# Fitting a minibinder to 3-dehydroquinate dehydratase

The target is 3-dehydroquinate dehydratase, the enzyme that converts 3-dehydroquinate to 3-dehydroshikimate. The site combines a helix face, a neighboring strand and the loop joining them.

Target sequence: MRELLLLNGPNLGILGRREPEVYGTDTLADIEEAVAEVVSERGWKVRSHQYDSEGDLVRTVNANPDTAGAVVNPGALMMAGWSLRDALAAYPRPWIEVHISNVWAREQFRHASVTGPVASGVIFGLGTDGYRLAARALLGLVAD

Starting binder, 75 residues: SLFNLDFVIEIASEILGPIEEVRYGEEDDYDEDGKKTGTIPYAKIRVEKHKSKYAEFMTKTGKYMVPIFKDEDEN

Computed backbone of the complex, before any changes:
């Protein structure tokens, strides 16, 4: 039985309550359910974690090399999460970076990324659909 | 399986809903010294859910997928 690792970084624990014009009204539980629905077509399960600490995210990536692939929203760690970037570069399976908002339409400093270059792909600006699309893409990347 | 644009379009239709338009193209690929190393295929799709915008998908054999919704008027 294969599992998808779903990671959400700093401040993503309060989704549904922050800046609904930017992030929408979906909660982490809504996102987890949406991803689980997508991967259930192949009997996969979801292993989901959210941490505000980069250290906890690093530990989780390193502790889960047995997952078939990962969907990661690093939040602001996209710009400065060198430790997370290194952990993800060592992760042995495909992983896709997701952002709810369109980072290109935001502040200039968000346009540089340390995590994106080591991802299998990057999706942003699609809200919860971005997570669903990432999960579906991983099903295609991971051969039966 | 490696990603290709046809697969990305297929999963986009499944997740984002009906696709109204697809445009294909290629962009030049460069190394860190600015030297052209080849091309990167891309697709722009417009879906009913976001009729005035395109999601751009770019791939470089197993490396990239970058969907960005843009208005028709955006650069």
């Amino acid at each position: 039985m294969r599992e998808l690792l779903l990671l959400n970084g700093p401040n993503l624990g309060i989704l549904g309550r922050r800046e609904p014009e930017v992030y929408g009204t979906d909660t982490l539980a809504d996102i987890e359910e949406a991803v689980a629905e997508v991967v259930s077509e192949r009997g996969w399960k979801v292993r989901s974690h959210q941490y505000d600490s980069e250290g906890d995210l690093v530990r989780t990536v390193n502790a889960n090399p047995d997952t078939a692939g990962a969907v990661v929203n690093p939040g602001a760690l996209m710009m400065a999460g060198w430790s997370l970037r290194d952990a993800l570069a060592a992760y042995p399976r495909p992983w896709i970076e997701v952002h709810i908002s369109n980072v290109w339409a935001r502040e200039q400093f968000r346009h540089a990324s340390v995590t994106g270059p080591v991802a299998s792909g990057v999706i942003f600006g699609l809200g919860t659909d971005g997570y669903r699309l990432a999960a579906r893409a991983l099903l295609g990347l991971v051969a039966d | 399986s490696l990603f290709n644009l046809d697969f990305v379009i297929e999963i986009a239709s499944e997740i984002l809903g009906p696709i109204e338009e697809v445009r294909y193209g290629e962009e030049d690929d460069y190394d860190e010294d600015g030297k052209k190393t080849g091309t990167i295929p891309y697709a722009k799709i417009r879906v009913e859910k976001h009729k005035s915008k395109y999601a751009e998908f770019m791939t470089k054999t197993g490396k990239y997928m970058v969907p960005i919704f843009k208005d028709e008027d955006e650069n």

Initially, the binder's first helix lies against target R132, L133, R136 and A137, while its fourth strand runs along target V122 to L126. All structures and outcomes here are computed, with no laboratory measurement behind them. Each variant makes one or more swaps in the template, the best binder so far, and only an improvement is carried forward.

## The binder's helix and nearby loops

S52T adds a methyl group to a loop serine that has no lasting contact with the target. In predicted binding, the advantage goes to the template. The variant cannot be placed confidently on the target, and the contacts do not explain why.

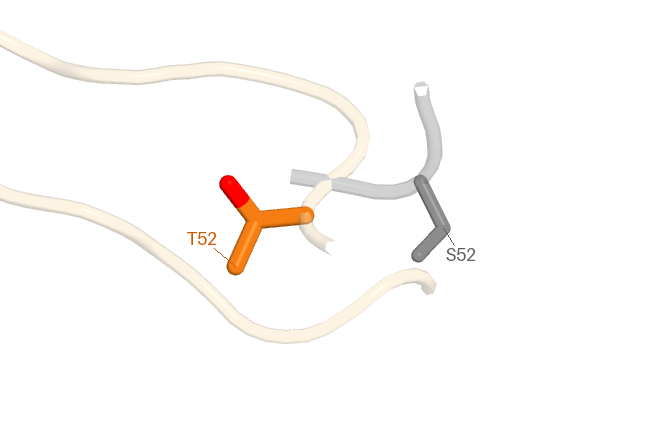
S52T on the template's pose, with the old side chain gray and the new one orange; target residues, blue in other close-ups, are too distant to appear. Throughout, dashed lines are the polar contacts of just the one model drawn; the description keeps to bonds found in a majority of the models.

A12M/E14F/L16R changes the helix where A12 grazes target L133, E14 forms a salt bridge with target R136, and L16 rests on target D129. Predicted affinity declines, and no reliable pose emerges. The lost salt bridge or the added bulk could be responsible.

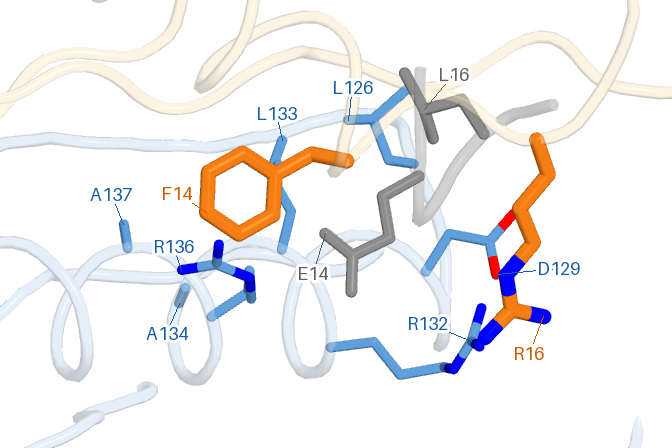
E14F and L16R on the template's pose, near target D129, R132, L133 and R136.

I15D replaces an isoleucine that nestles among target R132, L133 and R136 and hydrogen-bonds to R132 through its backbone. With this swap, binding is expected to go down. The pose becomes uncertain. Despite the nearby arginines, this spot probably favors a sizeable nonpolar group against the leucine and the arginines' carbon stems.

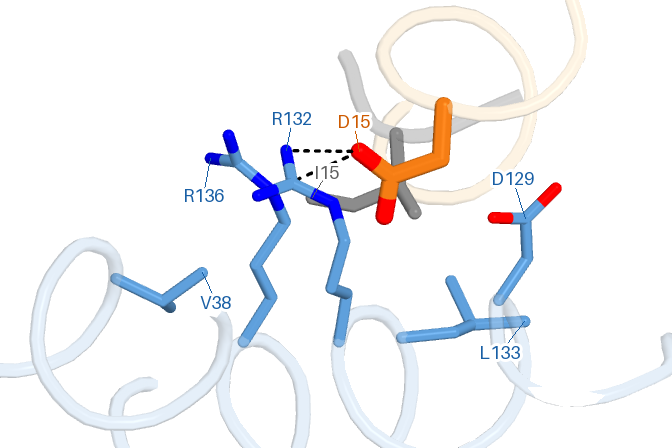
I15D among target V38, R132, L133 and R136.

In E14I/K63Y/F69Y, the outgoing E14 pairs with target R136, K63 skims target A119 to G121, and F69 leans on target L126. Affinity is estimated to be lower than the template's. No dependable placement is found; the salt bridge is again a suspect, though the tyrosines may contribute.

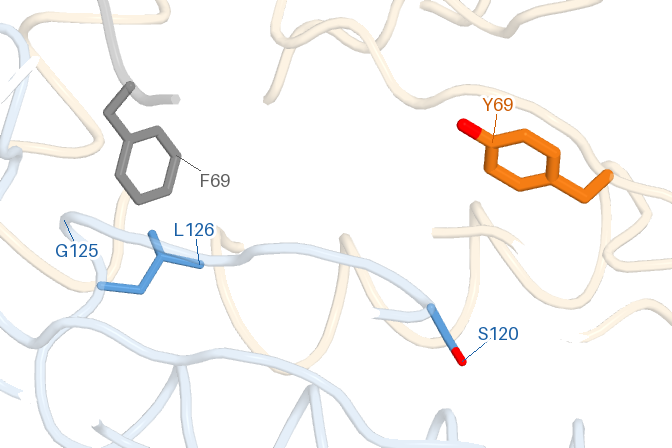
F69Y on the template's pose, with target S120, G125 and L126.

F3V shrinks a loop residue that sits against target I96, A137 and L141. The binding prediction favors the template. The variant has no clear pose, plausibly because valine is too short to span this hydrophobic patch.

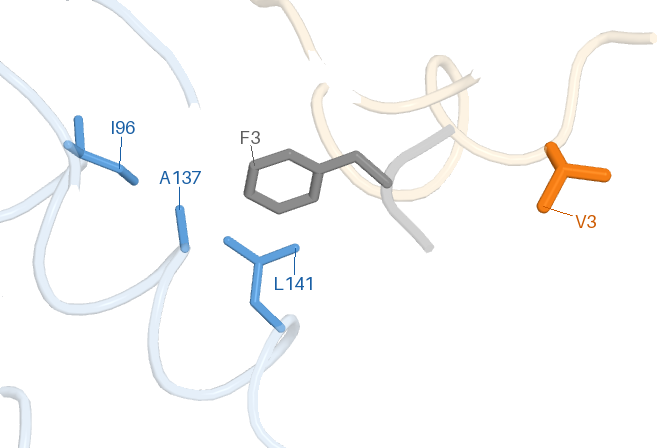
F3V on the template's pose, beside target I96, A137 and L141.

I11L moves the branch point of a side chain lying on target L133, R136 and A137. Computed affinity falls, and the docking is uncertain. Since size and hydrophobicity hardly change, shape seems to matter here.

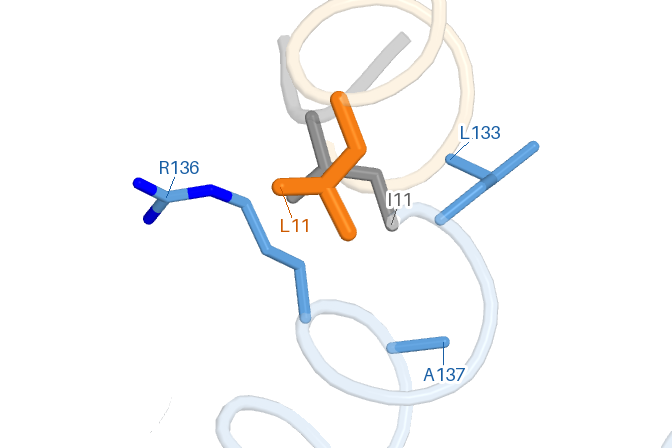
I11L against target L133, R136 and A137.

## The fourth strand and the helix together

I15Q/K49R/P67L alters the isoleucine against target L133, the lysine paired with target D129, and the proline resting on target I123 and L126. Applied together, these swaps are predicted to lower binding. No convincing complex results. Polar glutamine may suit position 15 poorly, as aspartate seems to, but its effect is not isolated.

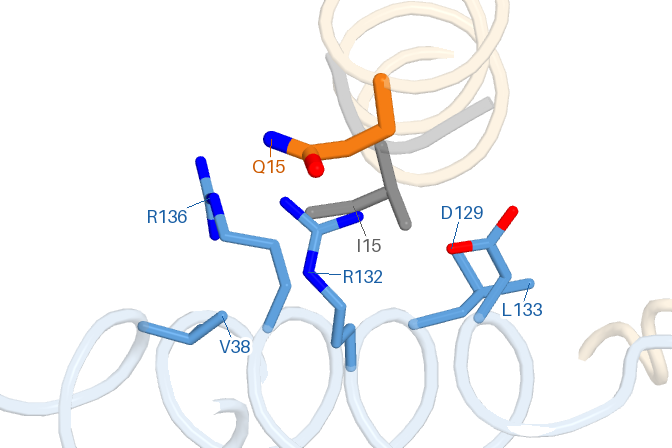
I15Q on the template's pose, among target V38, R132, L133 and R136.

K44P/S52T/P67I replaces the same proline and two residues that stay clear of the target. Estimated affinity is below the template's, with the pose unresolved. S52T is already unfavorable alone, and proline at 44 removes a backbone NH that the binder's second strand may need.

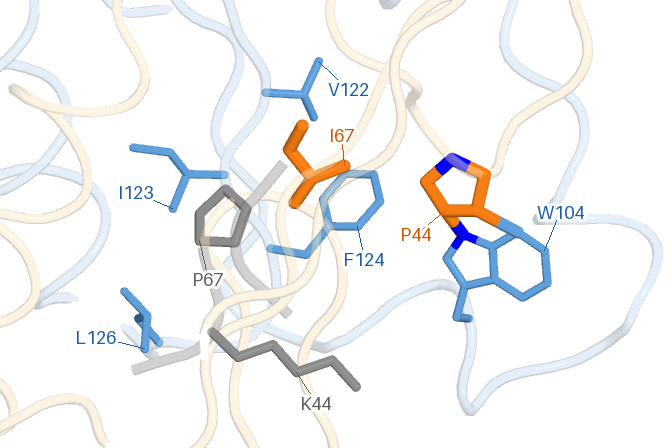
P67I and K44P, with target V122, I123, F124 and L126.

F7E/I15V/M65A involves F7, which brushes target R136, A137 and G140, the well-packed I15, and M65, which touches target I123 and pairs its backbone with target V122. The template holds the advantage in modelled binding. The variant finds no definite position, perhaps because every swap takes away nonpolar surface.

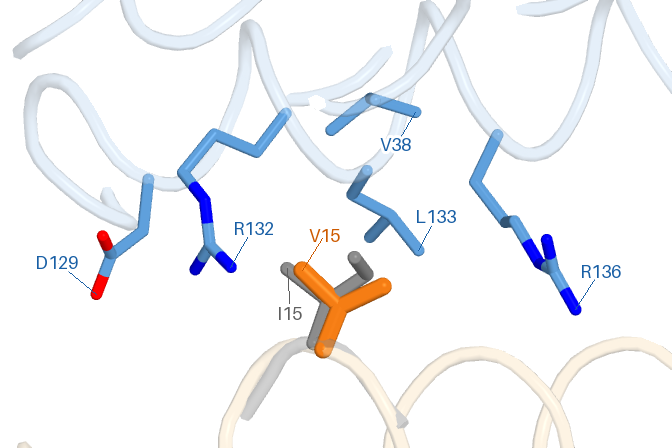
I15V among target V38, R132, L133 and R136.

F3I/E14K/I68V changes the ring on target I96, the partner of target R136, and an isoleucine that just reaches target N102 and F124. Predicted affinity drops, and placement is unreliable. Lysine at 14 could repel R136, while isoleucine at 3 may share valine's lack of reach.

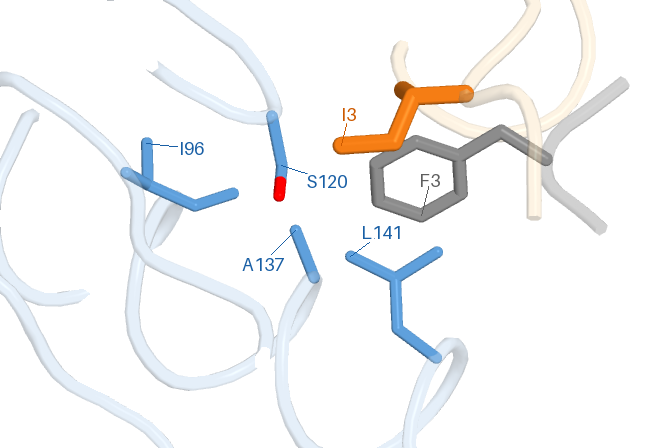
F3I beside target I96, S120, A137 and L141.

Y64L/P67K/I68A lies wholly in the fourth strand, where Y64 has no persistent partner, P67 covers target I123 and L126, and I68 grazes target N102 and F124. With these swaps, binding is predicted to go up greatly, and the variant becomes the template.

Binder L64 now makes backbone hydrogen bonds with target S120 and V122 and contacts I123. Binder A68 pairs its backbone with target F124, hydrogen-bonds to N102 and tucks against G125 and L126, while binder K67 only brushes F124. Elsewhere, binder K53 and K63 gain hydrogen bonds to the target backbone at G125 and A119, respectively, and binder M65 and F69 lose their packing. The likely gain is better strand pairing: removing proline relaxes the backbone, and a small alanine may permit a closer approach. No single swap can take the credit.

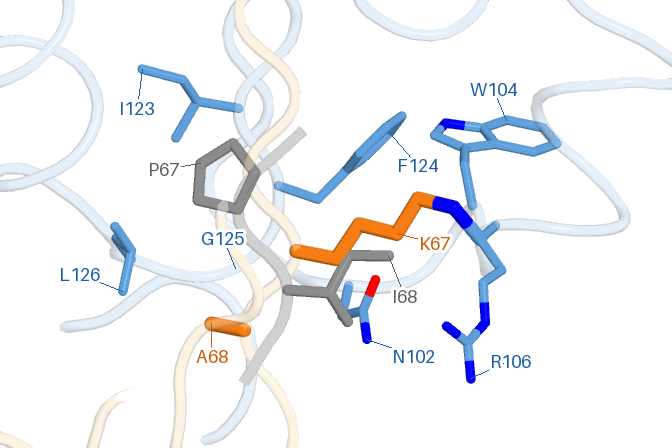
I68A and P67K beside target N102, I123, F124, G125 and L126.

## Along the paired strands

S1L/K63W/L64H affects S1, which skims target L141; K63, hydrogen-bonded to the backbone of target P117 and A119; and L64, paired with target S120 and V122. Affinity is estimated to be far lower than the new template's. No trustworthy pose remains. Tryptophan probably cannot reproduce lysine's bonds to the carbonyls, and histidine may unsettle the pairing.

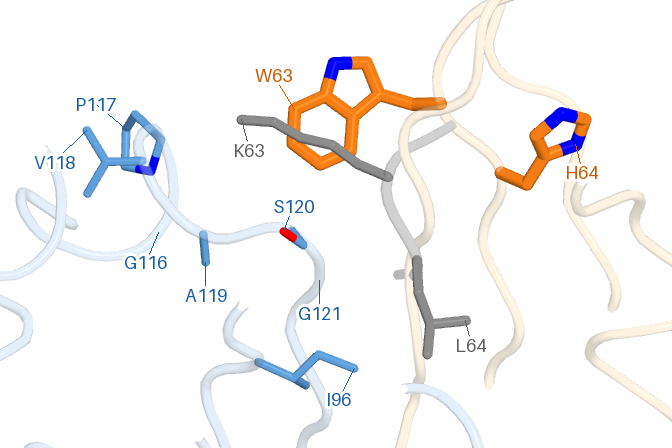
K63W and L64H on the template's pose, near target P117, A119 and S120.

E56V changes a third-strand residue with no regular target contact. In predicted binding the advantage goes to the variant, so it is carried forward. V56 also stays off the target, and binder K53 loses its bond to target G125, so contacts do not explain the gain. Valine's preference for strands may steady the binder's sheet.

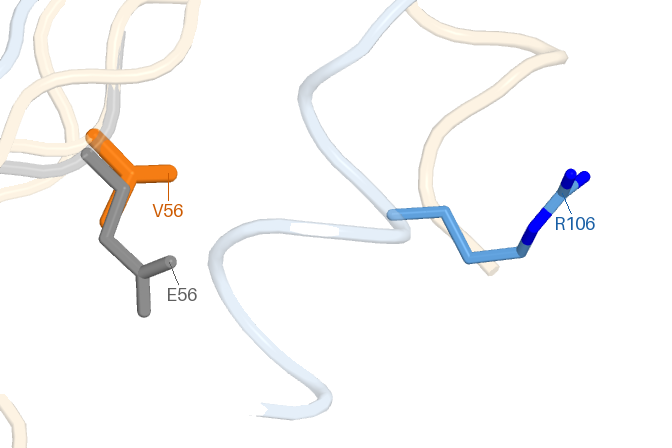
E56V with target R106.

E14S/K49R/K67E changes the salt-bridge partners of target R136 and D129, along with K67, now lying against target N102, A105 and F109. Computed affinity declines steeply, and the binder's position is uncertain. Serine cannot keep the bridge to R136, though the charge reversal at 67 or the larger arginine at 49 could also matter.

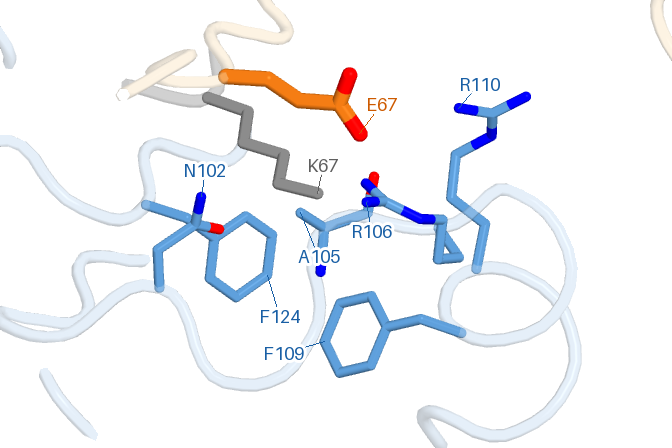
K67E near target N102, A105, R106 and F109.

In F7E/M65R/A68I, the original F7 rests on target A137 and G140, M65 lightly touches target V122, and A68 fits against target F124 to L126. These swaps are expected to reduce binding sharply. There is no credible pose. Glutamate may be ill suited to the nonpolar contact, and isoleucine may crowd the paired strands.

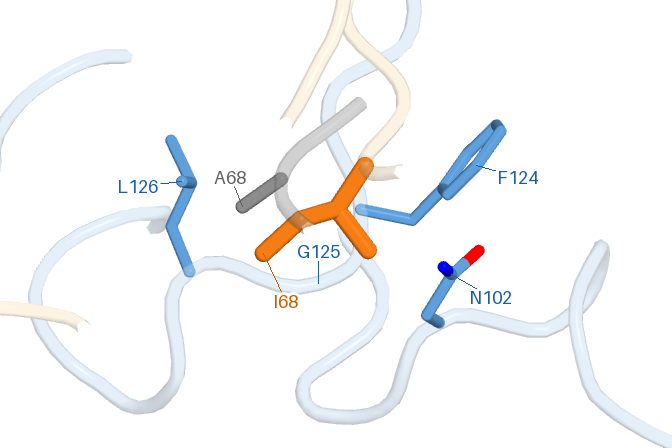
A68I beside target N102, F124, G125 and L126.

L64E/M65K/A68I replaces the lightly engaged M65 and the residues whose backbones pair with target S120, V122 and F124. Estimated affinity is lower than the template's. The binder shifts: E64 leaves the target, K65 approaches the like-charged target R110, and I68 keeps only its contact with target L126. Binder residues 55 to 57 pick up packing, but binder I15, K63 and V66 lose hydrogen bonds. The new packing apparently cannot make up for the disrupted pairing.

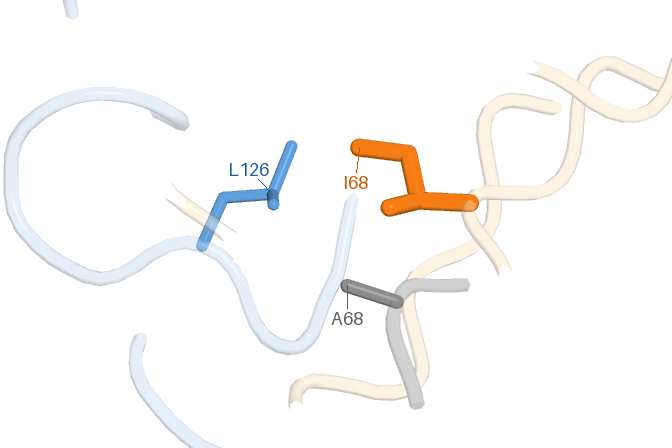
A68I beside target L126, with the template laid onto the variant's pose.

## The rim and the supporting sheet

V22E/R23E/H50Y changes two first-strand residues without stable target contacts and a loop histidine hydrogen-bonded to target D129. The binding prediction favors the variant, which becomes the template. Y50 keeps the bond to D129, and neither glutamate engages the target. Tyrosine may offer better geometry, or the added negative charge may help, but the contacts do not settle it.

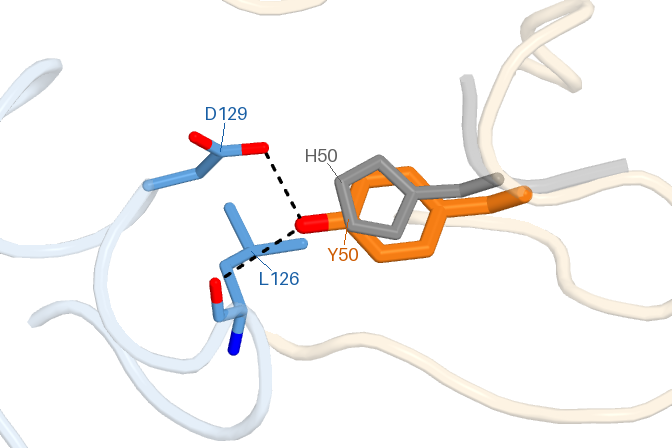
H50Y near target L126 and D129.

I11L/M58N/K67I alters I11, on target L133, R136 and A137; M58, on target F109; and K67, on target A105 and F109. Modelled affinity shows a large decline, with no secure placement. I11L is unfavorable alone in the starting design, so it probably contributes, and the changes near F109 may add to the cost.

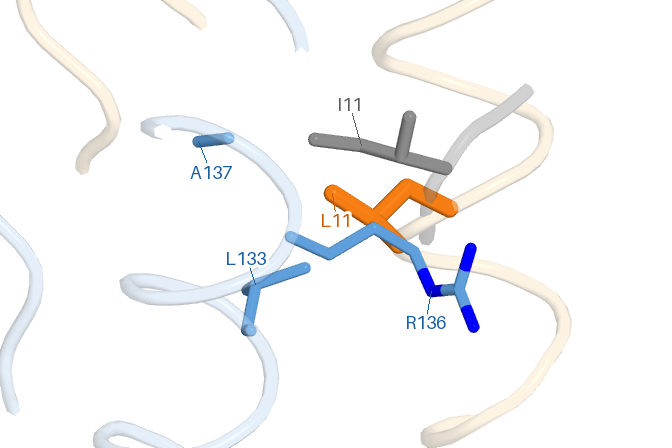
I11L against target L133, R136 and A137.

T59I replaces a third-strand threonine that makes no sustained target contact. With it, binding is predicted to rise, and the swap is kept. I59 does not engage the target either, so the benefit is presumably indirect, perhaps through better packing within the binder.

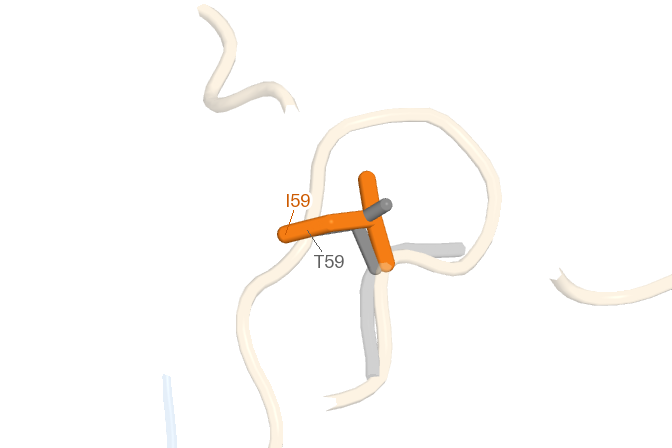
T59I, with no target residue near enough to be drawn.

## The whole interface

The best design carries V22E/R23E/H50Y/E56V/T59I/Y64L/P67K/I68A. Its interface is modelled with confidence, and its predicted binding is far better than the starting binder's.

Final binder: SLFNLDFVIEIASEILGPIEEEEYGEEDDYDEDGKKTGTIPYAKIRVEKYKSKYAVFMIKTGKLMVKAFKDEDEN

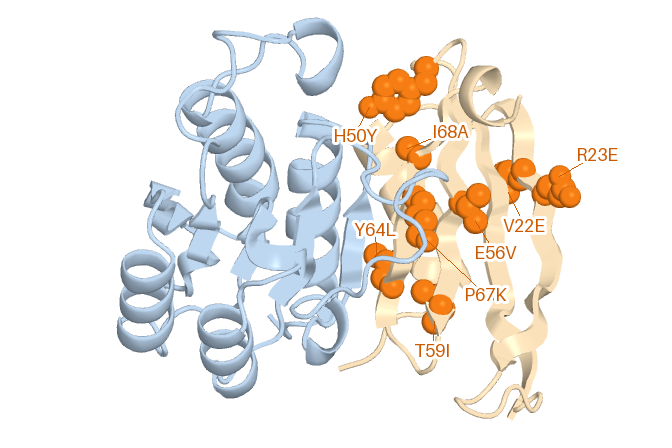
The final complex, with the target pale blue, the binder pale orange and side chains that differ from the start as orange spheres.

Along the target's strand, the predictions favor backbone pairing of binder positions 64, 66 and 68 with target S120, V122 and F124. The preferred combination is leucine at 64, valine at 66, lysine rather than proline at 67, and a small alanine at 68, with binder K63 donating hydrogen bonds to the nearby target backbone. Behind this edge, nonpolar, β-branched residues at binder 56 and 59 appear to help indirectly.

On the helix side, they favor an aromatic ring at binder 3 against target I96, A137 and L141, and isoleucines at 11 and 15 around target L133. Polar partners frame that core: binder E14 for target R136, and binder K49 and Y50 for target D129.

The predictions argue against shrinking F3, reshaping I11 or putting a charge at 15. They also disfavor losing the acid at 14, adding charge at 7 or 64, and adding bulk at 63 or 68, although those cautions rest only on combined swaps.